# Designing a minibinder against a Natronomonas universal stress protein

A phenylalanine stood out on a strand of the target, a universal stress protein from an unclassified Natronomonas. That strand, together with nearby helices and loops, formed the site for a 70-residue minibinder. All structures and binding outcomes here came from computation, not measurement.

Target sequence: MQYDSVLIATDGSEQATDAASHACDLARRHDATLHAVFAMDTENPDLGDAVETDAIRAELEEHGETALEAVAEVAAAHDVELETTLLEGEPFDAVLTYVEENDVSVIVVGRRGRSENLRVLLGSTADSILRHSSVPVFVCPRTPG

Starting binder: HILYGRFPAPIGEGAILNAYLRYDGDTDVLEVYYRIDKNPGDPVDEDLLEEALEQADEFLEDFLFLIENQ

The binder's first strand paired with the target's strand through backbone hydrogen bonds to Val137 and Val139, while its helix covered the target's Phe138 and reached His22, Asp25, Leu26, Arg29 and His30. Each candidate was built from, and compared with, the best design so far, called the parent.

## F65M

F65M sharply lowered predicted affinity. Phe65, on the binder's helix, had rested against the target's Asp25 and Arg29. Methionine kept those contacts and added the target's Leu26, and binder Asn69 gained a hydrogen bond to Asp25. These gains did not explain the loss; perhaps a flat ring suited the surface better than a flexible chain.

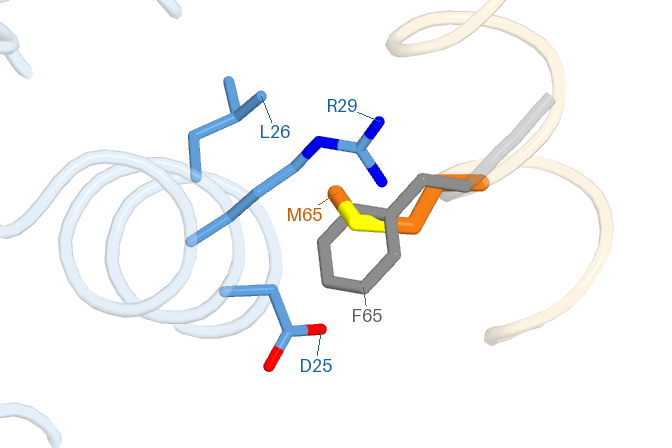
F65M beside target Asp25, Leu26 and Arg29, with the old side chain gray, the new one orange and target residues blue. The close-ups each come from a single predicted structure, whose polar contacts are dashed; only those that persist from model to model count as bonds in the text.

## D62N

D62N was a major predicted setback. Asp62, on the binder's helix, had formed a salt bridge with the target's Arg29 and hydrogen bonds with its Tyr3 and His30. Neutral asparagine hydrogen-bonded to Arg29 and His30 but lost the salt bridge and the Tyr3 bond, suggesting that this site needed a negative charge.

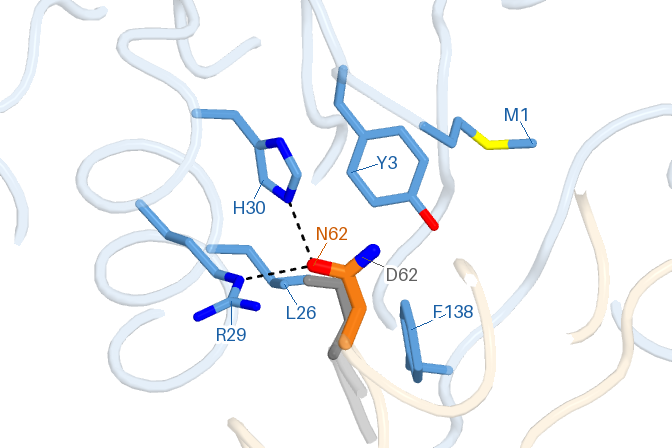
D62N among target Tyr3, Leu26, Arg29 and His30.

## F59Y + L66S

Modelling F59Y + L66S suggested much poorer binding, and the candidate could not be placed reliably. On the binder's helix, Phe59 had touched the target's Pro136 and Phe138, and Leu66 its His22, Leu26 and Phe138. Both substitutions brought hydroxyls to largely nonpolar contacts, but their effects could not be separated.

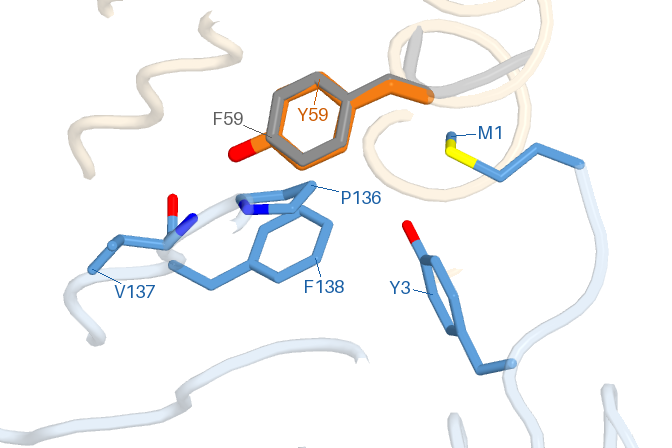
F59Y, laid onto the parent's pose, near target Pro136 and Phe138.

## G5W + L66W

G5W + L66W was predicted to disfavor complex formation strongly, and no dependable arrangement emerged. Gly5, in the binder's strand, had only grazed the target's Val137, while Leu66 had lain against its Phe138. Either bulky tryptophan, or both, may have overcrowded the interface.

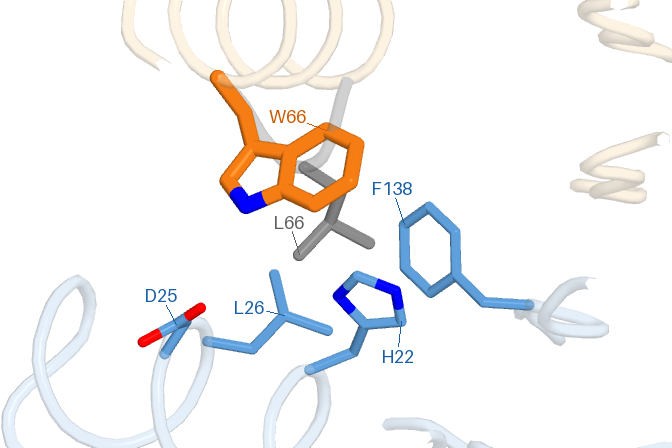
L66W, laid onto the parent's pose, near target His22, Leu26 and Phe138.

## R6N

Given R6N, the model expected greatly diminished binding and found no convincing placement. Arg6, in the binder's strand, had leaned on the target's Leu130 and hydrogen-bonded to the backbone of Leu130 and Ser133. Asparagine was probably too short to replace those bonds.

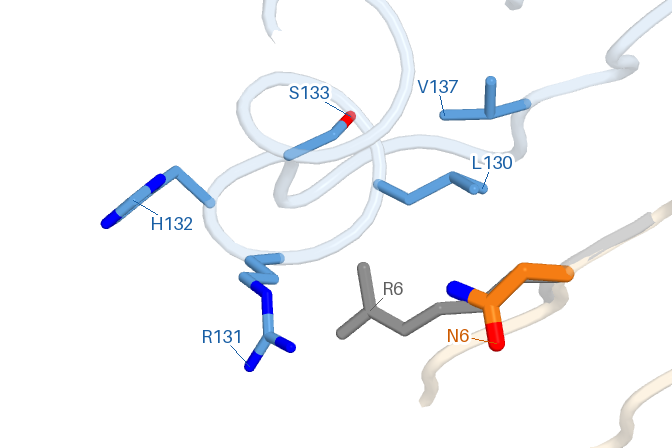
R6N near target Leu130, Ser133 and Val137.

## H1S

H1S raised predicted affinity. At the binder's N terminus, histidine had touched the target's Pro144, whereas serine met its Pro141. Binder Pro8 also gained contact with the target's Pro136, so the smaller residue may have let the strand settle more closely. This candidate became the parent.

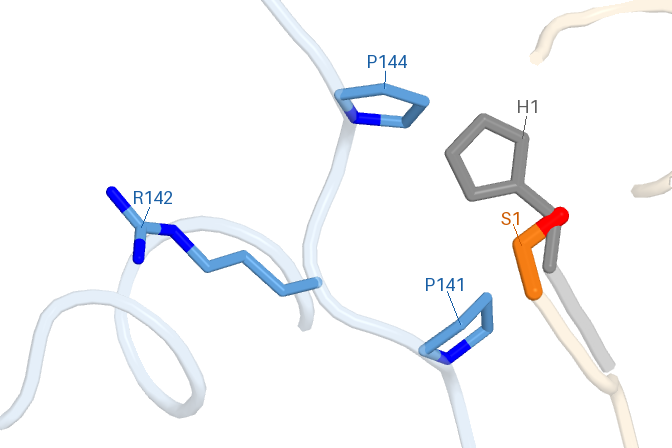
H1S near target Pro141 and Pro144.

## G5A

G5A was a predicted improvement. Where glycine had scarcely met the target's Val137, alanine set a methyl group against its Phe138, although binder Asp62 lost some packing with the target's His30. The methyl plausibly filled a small gap and restrained the strand. G5A was carried forward.

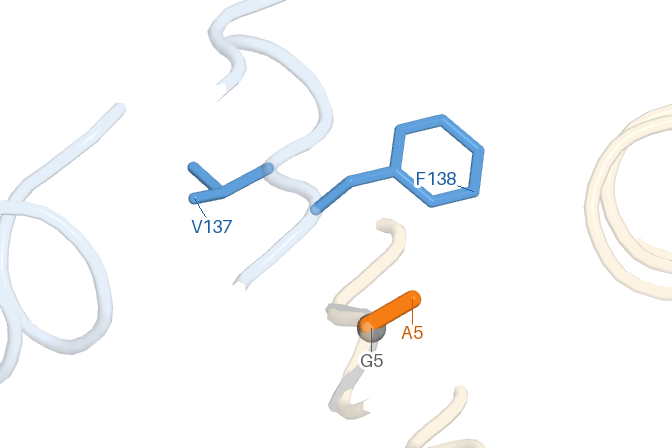
G5A beside target Val137 and Phe138.

## L3R

Modelling L3R suggested far poorer binding. Leu3, in the binder's strand, had lain against the target's Cys140 and Pro141. Arginine kept Pro141 and hydrogen-bonded to the target's His22, but gave up Cys140. The new bond apparently could not pay for placing a charge on this nonpolar patch.

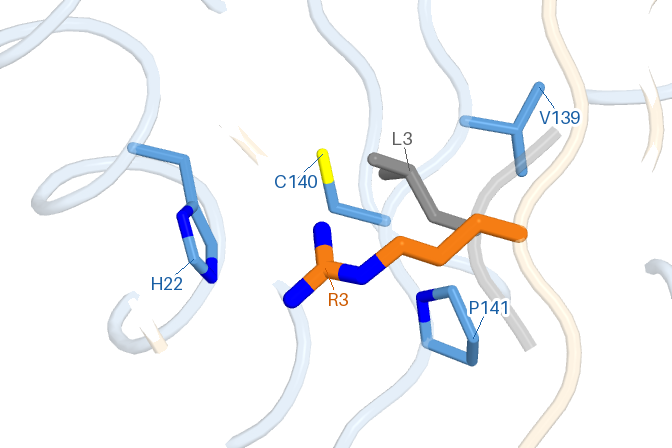
L3R near target His22, Cys140 and Pro141.

## P8H + F59V

P8H + F59V likely disfavored complex formation by a wide margin. Binder Pro8 had fitted against the target's loop from Ser134 to Pro136. Histidine traded that packing for a hydrogen bond to the target's Ser133 backbone, while binder Arg6 lost its own bond there. Val59 still touched the target's Pro136 and Phe138, though with a smaller side chain. Either substitution could have been responsible.

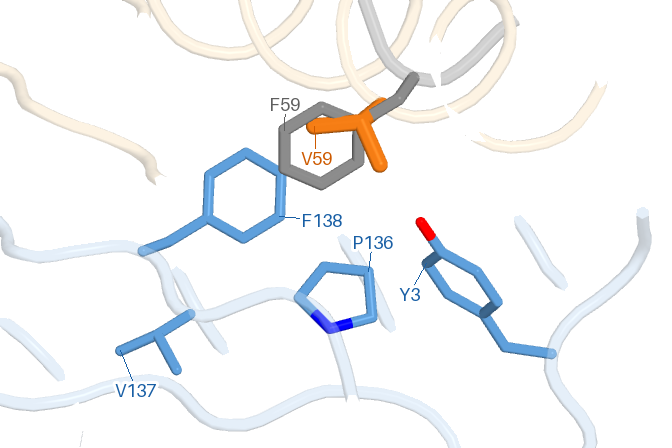
F59V near target Pro136 and Phe138.

## E58D

Given E58D, the model expected essentially unaltered binding. Both acids, on the binder's helix, touched the target's Met1 and hydrogen-bonded to its backbone, so the shorter one seemed sufficient. Binder Arg6 gained a bond to the target's Arg131 backbone without evident benefit. The parent was retained.

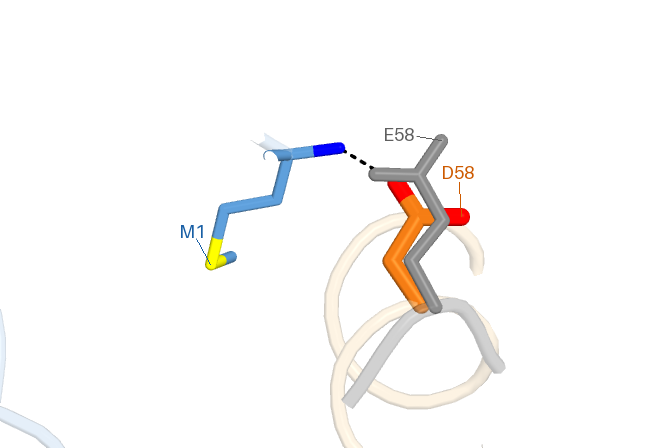
E58D beside target Met1.

## F59Q

F59Q steeply lowered predicted affinity. Glutamine touched the target's Met1 but abandoned Pro136 and Phe138. Binder Phe7 picked up contact with Phe138, while binder Pro8 lost Pro136. Made alone, this substitution suggested that the patch needed the broad nonpolar face of Phe59.

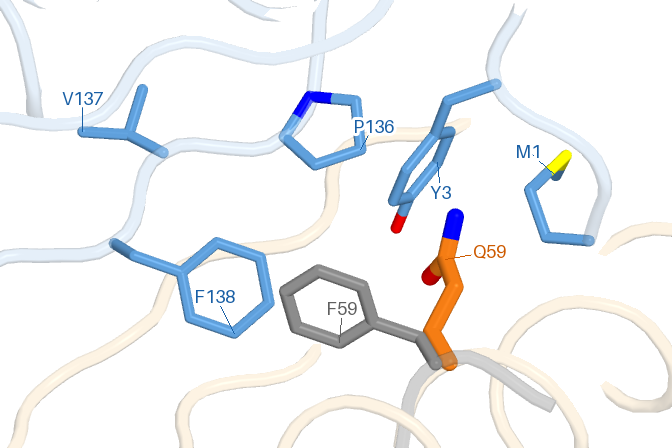
F59Q near target Met1, Pro136 and Phe138.

## I2K + D62N

I2K + D62N was a large predicted setback. At binder position 2, lysine, like isoleucine, only brushed the target's Arg111 and residues 139 to 141. Asn62 again lacked the salt bridge to the target's Arg29 and the bond to its Tyr3. D62N had been costly alone and could account for the result, leaving the effect of I2K unknown.

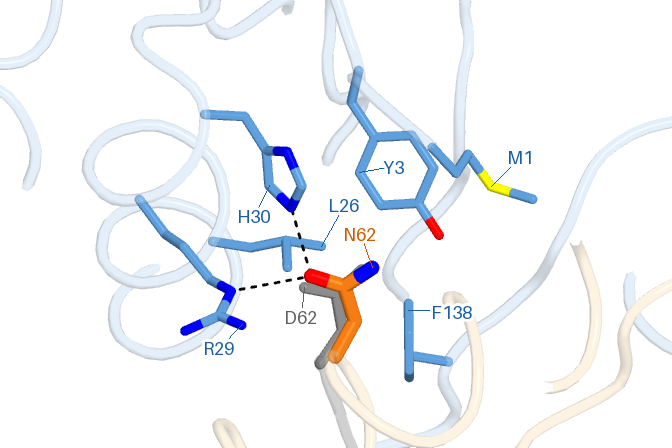
D62N among target Tyr3, Arg29 and His30.

## P8V + N69H

Modelling P8V + N69H suggested much weaker binding. Binder Val8 kept the target's Ser134 and Val135 but lost Pro136. Near the end of the binder's helix, histidine skimmed the target's Asp25 just as asparagine had. Losing proline's fit and rigidity seemed the likelier cause, although neither substitution was tested alone.

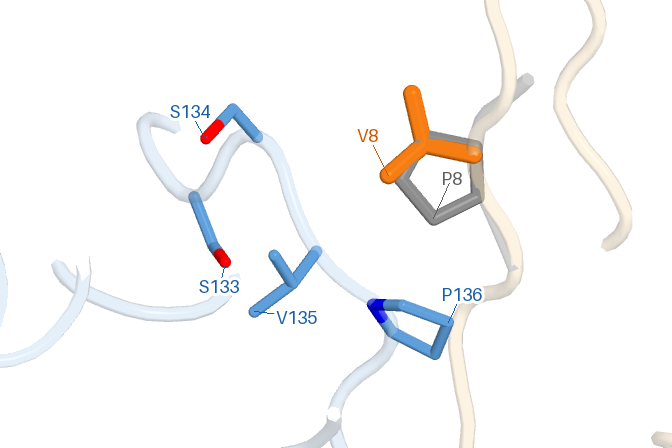
P8V beside target Ser134, Val135 and Pro136.

## L3W + Y4E

L3W + Y4E likely favored complex formation. Binder Trp3 kept leucine's contacts with the target's Cys140 and Pro141 and extended to His22. Binder Tyr4 had lain against the target's Arg111 and Val139; glutamate instead formed a salt bridge with Arg111, preserving the backbone bond to Val139.

Elsewhere, binder Arg6 gained a bond to the target's Arg131 backbone, and binder Asp62 reached its Phe138. Wider packing and charge pairing were both plausible benefits, but neither was isolated. The pair entered the parent together.

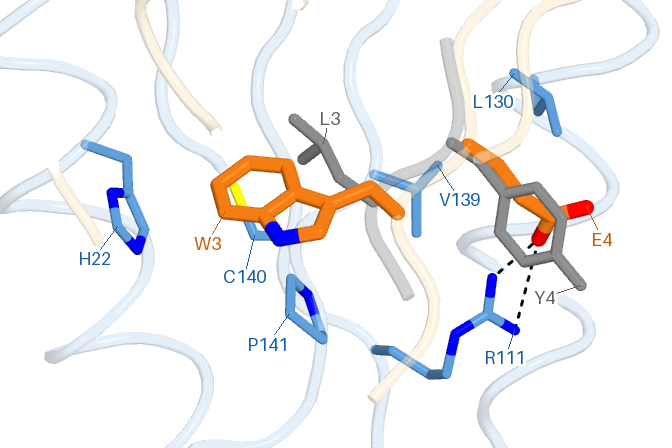
L3W + Y4E near target His22, Arg111, Val139, Cys140 and Pro141.

## F7A + F59H

Given F7A + F59H, the model expected diminished binding. In the binder's strand, Ala7 kept the target's Pro136 but lost Met1. Binder His59 gained a hydrogen bond to the target's Tyr3 but lost Phe138, and binder Pro8 slipped off Pro136. The new polar contact apparently did not offset the combined loss of nonpolar packing.

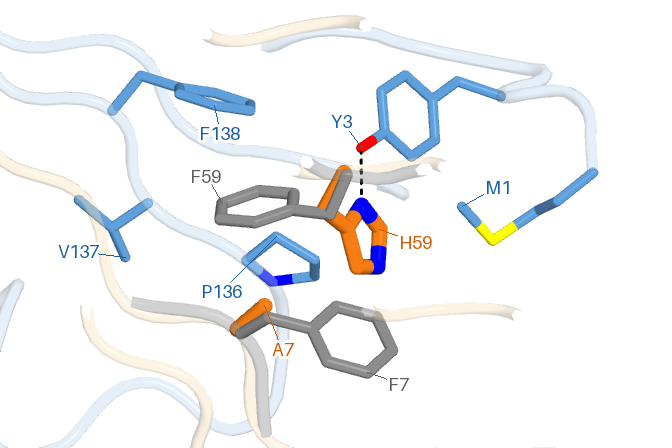
F7A + F59H near target Met1, Tyr3, Pro136 and Phe138.

## A5L + R6L

A5L + R6L greatly lowered predicted affinity. Binder Leu5 touched the target's Phe138, as alanine had. Binder Leu6 retained contact with the target's Leu130 and the strand pairing with Val137, but could not make arginine's hydrogen bonds to the backbone of Leu130, Arg131 and Ser133. Binder Phe7 and Pro8 also lost contacts, though Glu4 and Phe59 gained some.

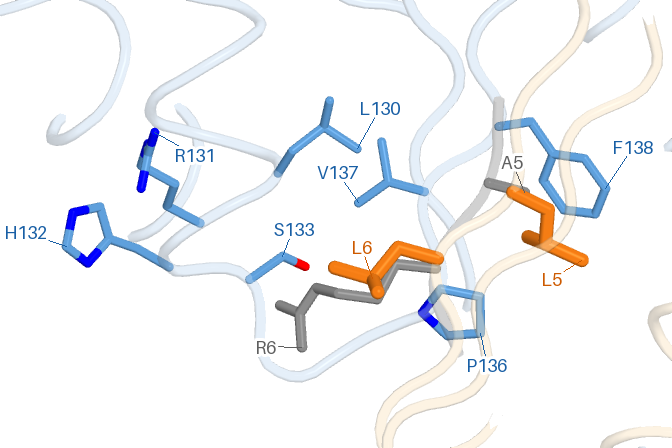
A5L + R6L near target Leu130, Arg131, Ser133 and Phe138.

## A5L

A5L alone was a predicted setback. Leucine still met the target's Phe138, but binder Asp62 lost contact with that ring, while binder Leu66 gained the target's Leu26. The extra bulk may have nudged the helix aside. The decline was milder than with A5L + R6L, implicating the loss of Arg6 in that pair's deeper fall.

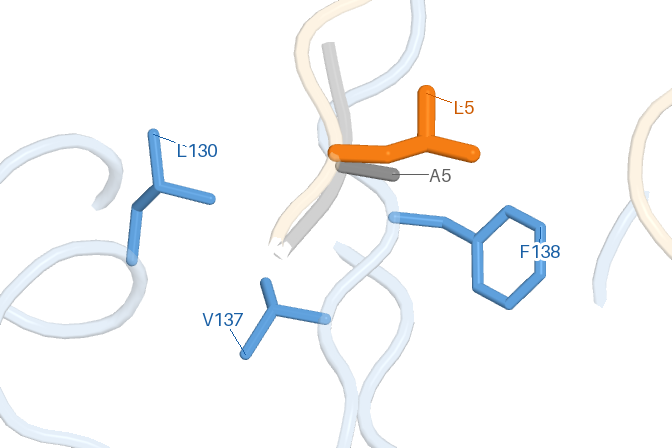
A5L beside target Val137 and Phe138.

## The final design

The best design combined H1S + L3W + Y4E + G5A. Its interface was modelled with confidence, and its predicted binding was far better than that of the starting binder.

Final binder: SIWEARFPAPIGEGAILNAYLRYDGDTDVLEVYYRIDKNPGDPVDEDLLEEALEQADEFLEDFLFLIENQ

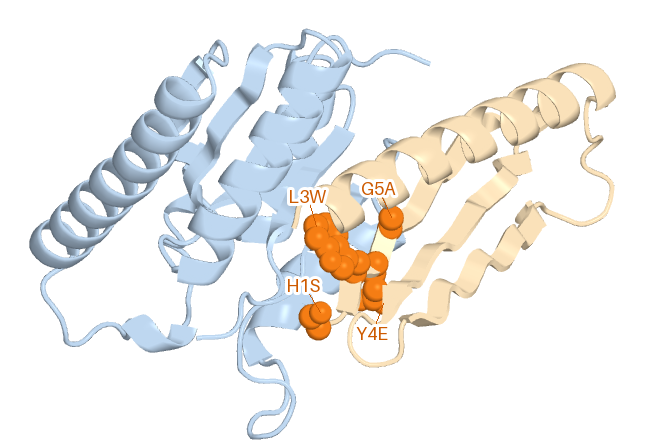
The final complex, with the target pale blue, the binder pale orange and side chains that differ from the start as orange spheres.

## What this target wants from a binder

The predictions favored a strand paired with the target's Val137 and Val139, backed by a helix covering Phe138. Along the binder's strand, they preferred serine to histidine at position 1, and alanine to both glycine and leucine at 5. Position 6 called for arginine's long reach to the target's backbone. Tryptophan at 3 and glutamate at 4 were favored as a pair, supplying a broad ring for the target's Cys140 and Pro141 and an acid for its Arg111.

On the binder's helix, the predictions favored phenylalanine at 59 and 65 and aspartate at 62, opposite the target's Arg29, while either acid served at 58. The case for keeping binder Phe7, Pro8 and Leu66 rested only on paired substitutions, and Phe63, which also touched the target's Phe138, was never varied.

The predictions argued against arginine at binder position 3, excess bulk at 5, and removing the charge at 6 or 62. They also disfavored trading nonpolar contact with the target's Cys140 or Phe138 for a new hydrogen bond.